The starting design was a nanobody (VHH) set against a largely helical face of an anti-sigma factor antagonist from Heliobacteriaceae. Residues are numbered sequentially along each chain.

Target: MGRVLELQTRELGSSKVVDIKGEIDGVGLDRFKAGLAEAGDAEGQSVILNFTDVMFISSSGLGALVAFYKQLRAQNRKLIVYGLRDVIRQVFEIVRLNKVMILVDTEEEALKLLEAEE

Starting design: DVQLQESGGGSVQAGGSLTLSCTASGLIFDNTVMGWYRQAPGKERELIATILSSGFANYKDSVQGRFIITRDNTGDNTKSTVTLQMNRLKPEDTAVYYCNTLDLRRLKRTWGQGTRVTVSS

In silico complex, binder last:
Amino acid sequence: MGRVLELQTRELGSSKVVDIKGEIDGVGLDRFKAGLAEAGDAEGQSVILNFTDVMFISSSGLGALVAFYKQLRAQNRKLIVYGLRDVIRQVFEIVRLNKVMILVDTEEEALKLLEAEE
Amino acid sequence: DVQLQESGGGSVQAGGSLTLSCTASGLIFDNTVMGWYRQAPGKERELIATILSSGFANYKDSVQGRFIITRDNTGDNTKSTVTLQMNRLKPEDTAVYYCNTLDLRRLKRTWGQGTRVTVSS
Repeated sequence: MGRVLELQTRELGSSKVVDIKGEIDGVGLDRFKAGLAEAGDAEGQSVILNFTDVMFISSSGLGALVAFYKQLRAQNRKLIVYGLRDVIRQVFEIVRLNKVMILVDTEEEALKLLEAEE
Repeated sequence: DVQLQESGGGSVQAGGSLTLSCTASGLIFDNTVMGWYRQAPGKERELIATILSSGFANYKDSVQGRFIITRDNTGDNTKSTVTLQMNRLKPEDTAVYYCNTLDLRRLKRTWGQGTRVTVSS
């Protein structure tokens, strides 16, 4: 029953990391959006989303993620997602988010990409 | 169980337009991606477009810019209607078009019966 969505934001280099745990579903959607908005408020910082402990994402959750990506892109900020579980990765591929977003396996890879771009 | 009703197929001359409609019921719509596939004579079924409950859509390259998928999310959790507006149709768009739903928790698909589109030169 541990399906309460938890989000925590931390600093990593010049970027923010959002650690996400649980299910991004209708119940968790407002909390998910609030966590993204908090990370998005930091002017100029790119954002890394840790999906390692994300067990499910709904259609509206995917939509919120796309909206956040577009917001950051309009500000010349990067969004990197790491740690997708196989089931979640399959969903991203089916809806072609793997062609929109930067997906990597680990936090170290995400940081290296951002440092190389700067 | 998910139930799909498709409509809107028919015959049209090249350059013309058609609108396909698909109504889905019996599912939790926020857990569902909807889309359209097509199967031309002698070819395998191919994905044309997907749409999230948010309205975010993705298209196969060959229809990008000509086809528009939309989804009606106005408050009724018992039905969801997806529309495929097909513009500047070409003879190679001739196919049977299938509505599809994907349940995101089970990764299980449900298919419509198909509606035929014929585009003549």

In CDR1, D30 hydrogen-bonded to target S58, S59 and S60, and V33 packed against target V95. In CDR2, S53 bonded to target S59 and S60, L52 lay against target L62 and V95, F56 against target V66, and N58 against target R96. In CDR3, L102 met target I94, L104 covered target F56, S58, S59 and V91, and R105 formed salt bridges with target E23 and D25. All structures and effects described here were computed, from predicted complexes evaluated at the interface, and none was measured.

The first step, L102→T + R105→M, ranked worse than the starting design. In CDR3, threonine still reached target I94 and methionine kept the arginine's packing on target F56, but the salt bridges to target E23 and D25 disappeared. The lost charge was a likely cause, although the paired mutations could not be separated.

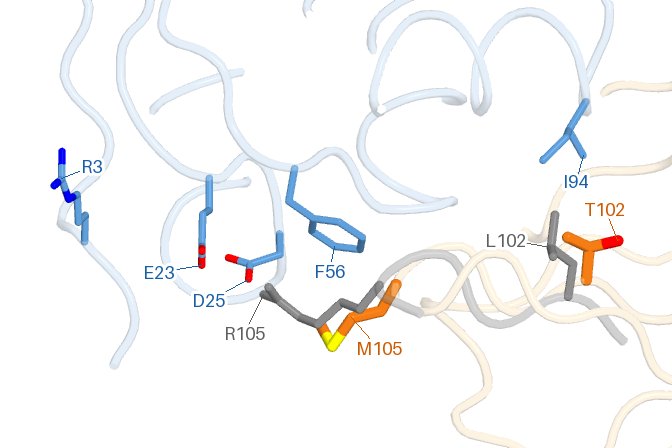
L102→T + R105→M near target E23, D25, F56 and I94, with old side chains gray, new ones orange and target residues blue. Only one of the repeated predictions is pictured each time, with dashes for its possible hydrogen bonds; the text goes by what most predictions agree on, which may be fewer bonds.

R105→I alone had a strongly negative predicted effect, and the complex could no longer be modelled with confidence. Short, branched and uncharged, isoleucine had no means of replacing the salt bridges to target E23 and D25.

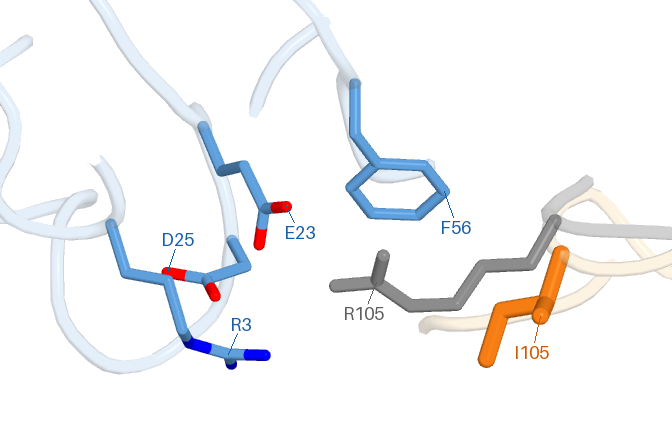
R105→I near target E23, D25 and F56.

With N58→S, computed binding went up. The CDR2 asparagine had only packed against target R96; serine kept that contact and added a hydrogen bond to the backbone of target V95. The shorter side chain probably placed its polar group at a better distance. This variant became the current lead.

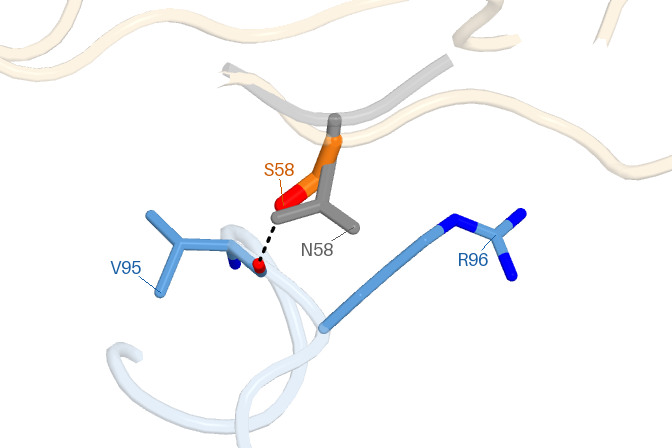
N58→S beside target V95 and R96.

N31→D left the ranking essentially unchanged and was not kept. Both side chains only grazed target F56, suggesting that this CDR1 position was too peripheral for the added charge to matter.

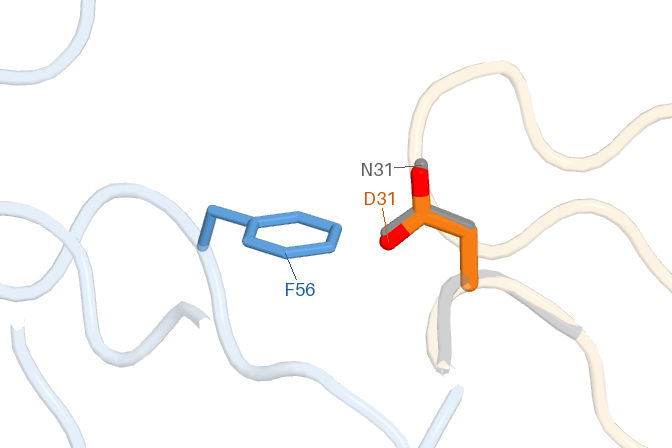
N31→D beside target F56.

D30→S + T50→R was far inferior by the score, and no reliable binding geometry emerged. Binder D30 had bonded to the target serines at 58 to 60, while T50 in CDR2 had lain just within reach of target I94 and V95. Either removing the carboxylate or placing a long, charged residue beside that hydrophobic surface could have been responsible.

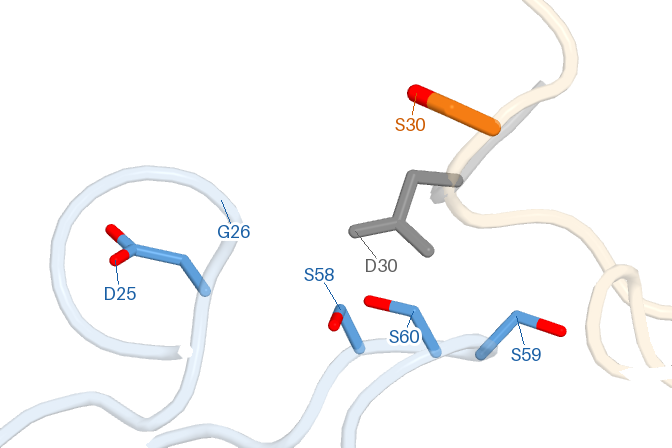
D30→S, overlaid on the earlier pose, near target S58, S59 and S60.

The predicted effect of L52→M was negative. Methionine packed against target L62 and V95 as leucine had, while neighboring binder S53 lost its bond to the target S60 backbone. Branched leucine may have fitted this hydrophobic patch more closely than a flexible, linear chain.

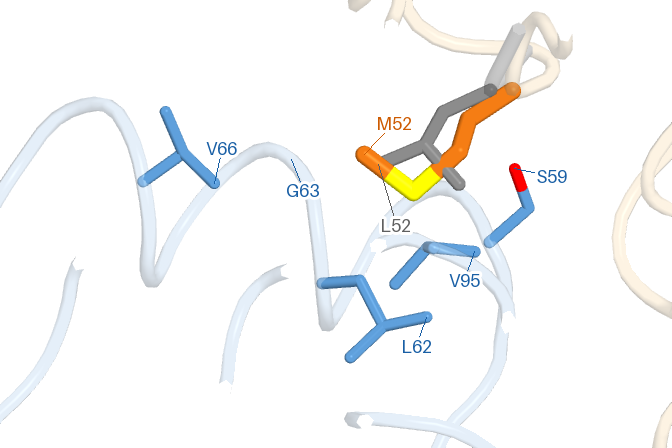
L52→M against target L62 and V95.

R109→Y made no appreciable difference to the score and was set aside. Like the arginine, tyrosine at this CDR3 position merely brushed target I94.

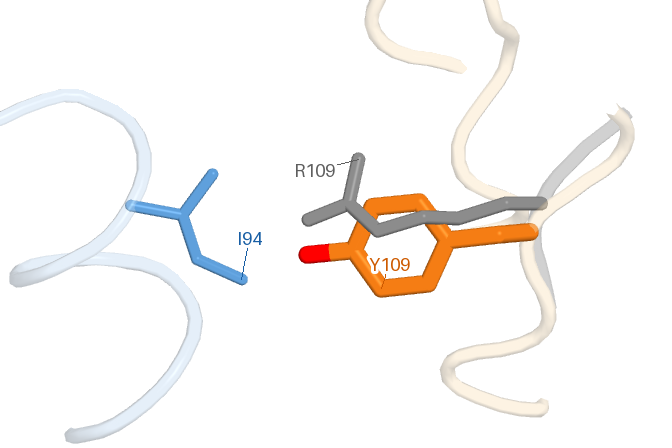
R109→Y beside target I94.

Computed binding fell sharply with R105→F. The ring packed against target F56, but the salt bridges to target E23 and D25 were gone, as was the bond from binder S53 to the target S60 backbone. Together with the methionine and isoleucine variants, this suggested that hydrophobic contact could not substitute for positive charge here.

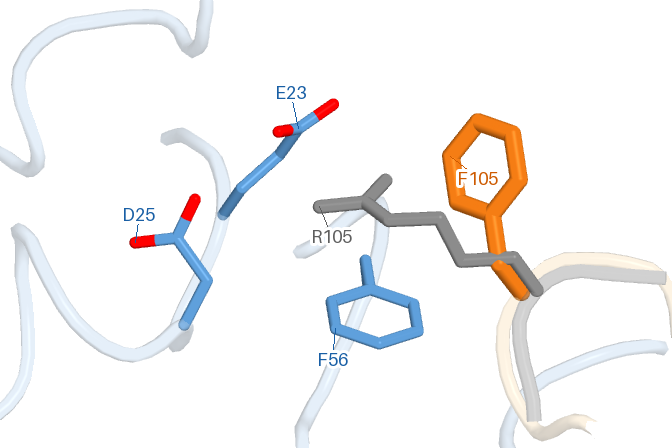
R105→F near target E23, D25 and F56.

T50→H + L104→T ranked below the current lead. Histidine bonded to the target V95 backbone and packed against target V95 and R96. Threonine bonded to the target I57 backbone, but of the leucine's contacts it kept only target V91. Binder T32 and S53 gained bonds to the target serines, whereas D30 lost part of its hold on target S60 and L52 left target V95. The new hydrogen bonds apparently did not repay the lost packing.

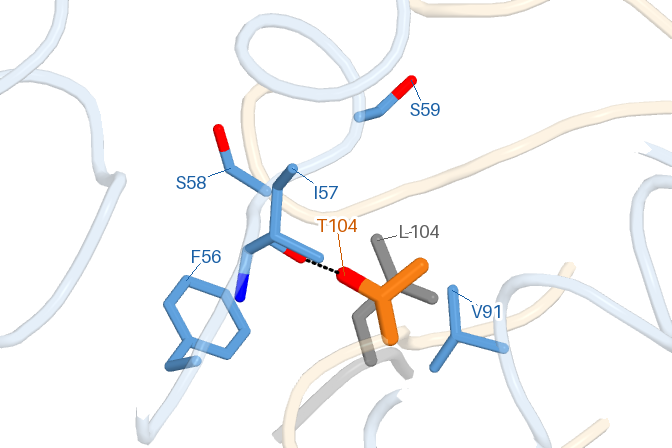
L104→T among target F56, I57, S58, S59 and V91.

For L52→A + S54→T, the predicted effect was large and negative. Alanine gave up target L62 and V95 and scarcely reached target S59. Threonine packed against target S60, where serine had only skimmed target G63, but this seemed poor compensation for uncovering the hydrophobic patch.

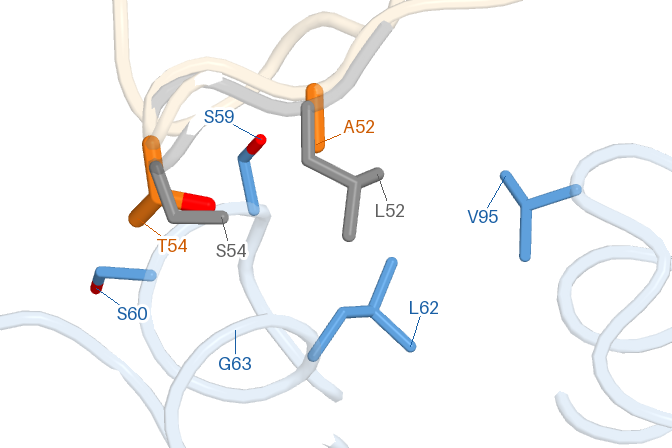
L52→A + S54→T near target S59, S60, L62, G63 and V95.

D30→T + Y59→R was inferior by the score. T30 made backbone bonds to target S59 and S60 but lacked the aspartate's side-chain bonds. In CDR2, R59 lost the backbone bond that tyrosine had made to target R96, and binder S58 switched its bond from target V95 to R96. Binder T32 and S53 again gained bonds, and either mutation could have caused the net loss.

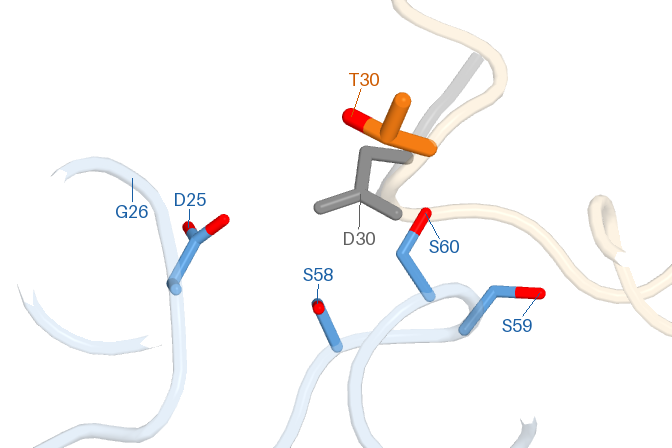
D30→T near target S58, S59 and S60.

L104→P ranked about level with the current lead and was not adopted. Proline retained target F56 and V91 while giving up target S58 and S59. Binder D30 lost its bonds to target S58 and from its side chain to the S60 backbone, but D30 and T32 each gained a backbone bond nearby. The hydrophobic contacts may have been the more important part of the leucine's role.

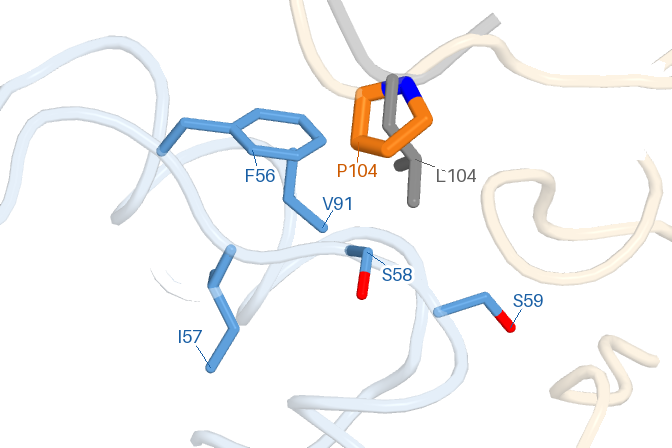
L104→P among target F56, S58, S59 and V91.

L52→A on its own ranked far worse. Alanine packed only against target S59, leaving target L62 and V95, and binder S53 lost its bond to the target S60 backbone. Shortening this side chain was therefore enough for a large predicted loss without any change at position 54.

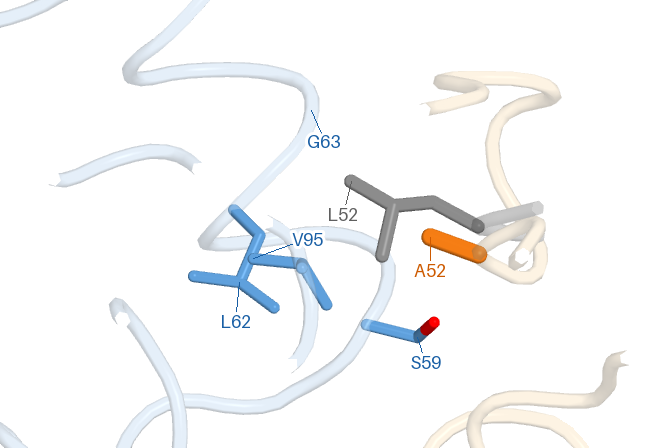
L52→A near target S59, L62 and V95.

The predicted effect of L107→M was positive. Leucine at this CDR3 position had packed against target V87 alone, whereas methionine also reached target V91. Its longer chain presumably covered more of this hydrophobic helix surface. The mutation joined N58→S in the current lead.

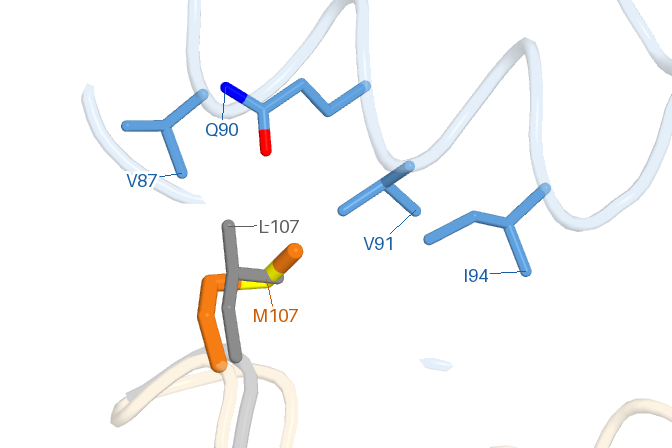
L107→M against target V87 and V91.

V33→I + R109→H was superior by the score. Isoleucine kept the valine's contact with target V95, histidine made no lasting contact where arginine had brushed target I94, and binder framework residue L47 came to rest against I94. Fuller packing from the extra carbon at position 33 was plausible, but neither mutation was tested alone. Both were carried forward.

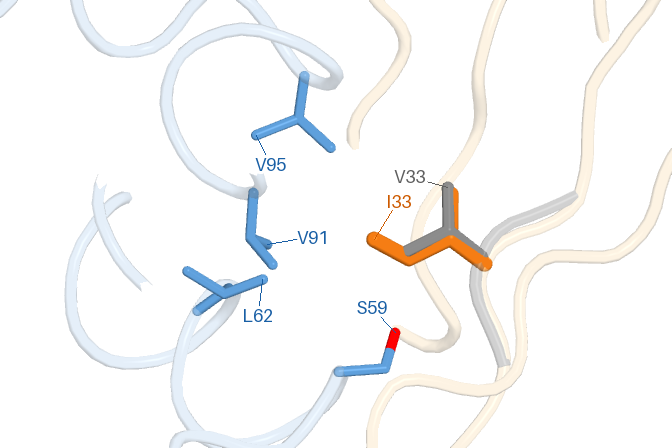
V33→I near target L62, V91 and V95.

With I33→M + Y59→Q, computed binding dropped steeply. Methionine reached target I94 as well as V95, but glutamine lost the tyrosine's backbone bond to target R96. That bond had also been lost with Y59→R, so the tyrosine may have helped position the backbone, although a poor methionine fit could not be excluded.

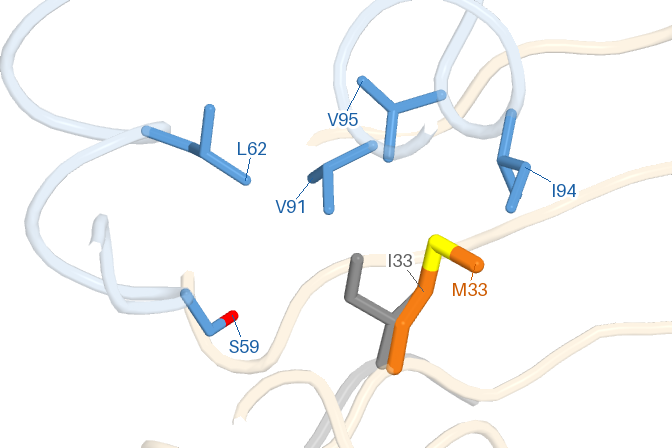
I33→M near target I94 and V95.

L102→E ranked far below the current lead and gave no dependable model of the complex. Leucine had by then been in only marginal contact with target I94, so lost packing explained little. The cost more probably came from placing a negative charge beside a hydrophobic surface.

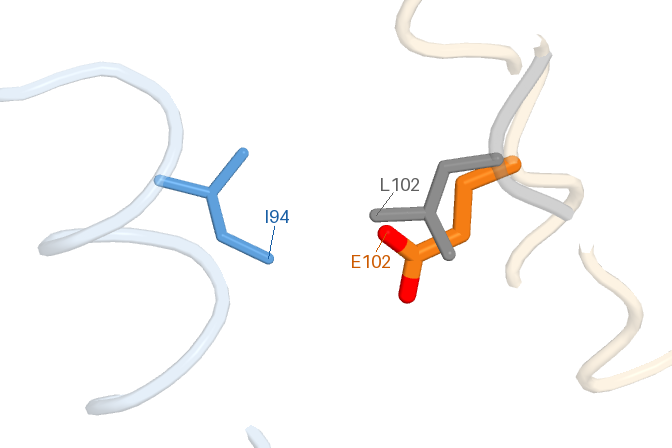
L102→E, overlaid on the earlier pose, beside target I94.

The predicted effect of S53→D was neutral, and it was not retained. Aspartate kept the backbone bond to target S59 but lost the serine's side-chain bonds to target S59 and S60; binder D30 and L104 also shed some packing. Those bonds thus appeared dispensable, making the loss of the S60 bond an unlikely sole cause of earlier declines.

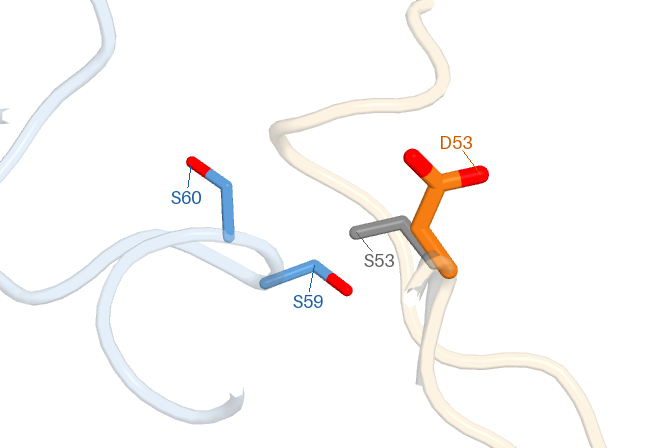
S53→D beside target S59 and S60.

S54→G + L104→F was much inferior by the score. Glycine grazed target S59 instead of G63, phenylalanine met the same target residues as leucine, and binder M107 lost target V91. The bulky ring may have displaced the methionine, or glycine may have loosened CDR2; the contacts did not settle which.

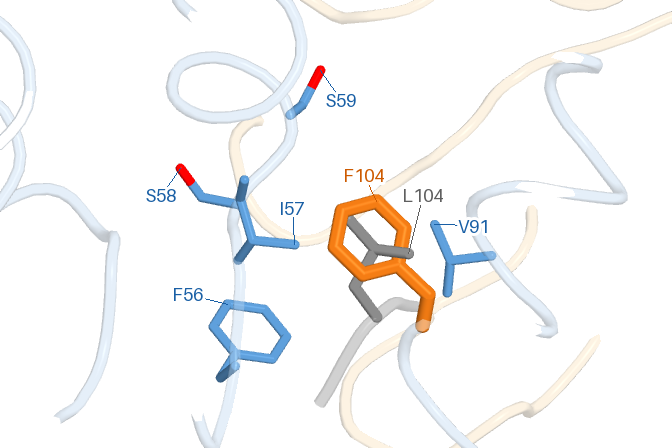
L104→F among target F56, S58, S59 and V91.

The best design overall carried V33→I + N58→S + L107→M + R109→H. It ranked far better than the starting design, and its interface was predicted with confidence. That model also showed binder T50 against target I94, binder F56 reaching target L97, and a salt bridge from framework D61 to target R96.

Final design: DVQLQESGGGSVQAGGSLTLSCTASGLIFDNTIMGWYRQAPGKERELIATILSSGFASYKDSVQGRFIITRDNTGDNTKSTVTLQMNRLKPEDTAVYYCNTLDLRRMKHTWGQGTRVTVSS

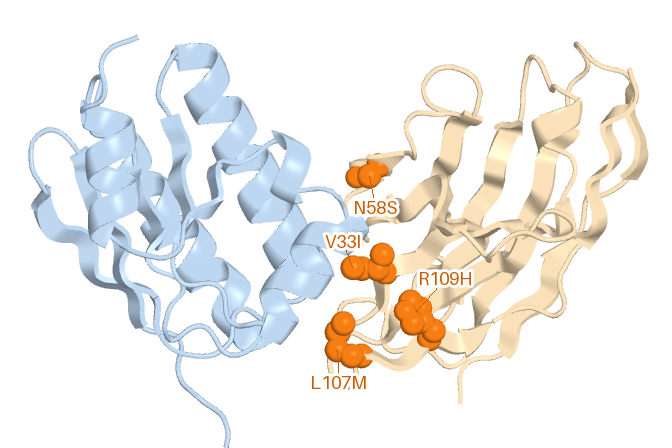
The final complex, target pale blue and binder pale orange, with side chains that differ from the start as orange spheres.

The predictions favored a binder that paired charge and hydrogen bonds with closely fitted hydrophobic packing. The clearest preferences were arginine at binder position 105, facing target E23 and D25, and leucine at 52, over target L62 and V95. Methionine at 107 spanned target V87 and V91, and serine at 58 reached the target V95 backbone. Leucine or proline suited position 104, against target F56 and V91. Paired mutations gave weaker support for aspartate at 30 by the target serines, isoleucine at 33 on target V95, and tyrosine at 59 by target R96. Binder positions 31, 53 and 109 tolerated the changes tried. The predictions disfavored uncharged replacements at 105, a smaller or unbranched side chain at 52, a negative charge at 102 beside target I94 and, less certainly, a bulky ring at 104.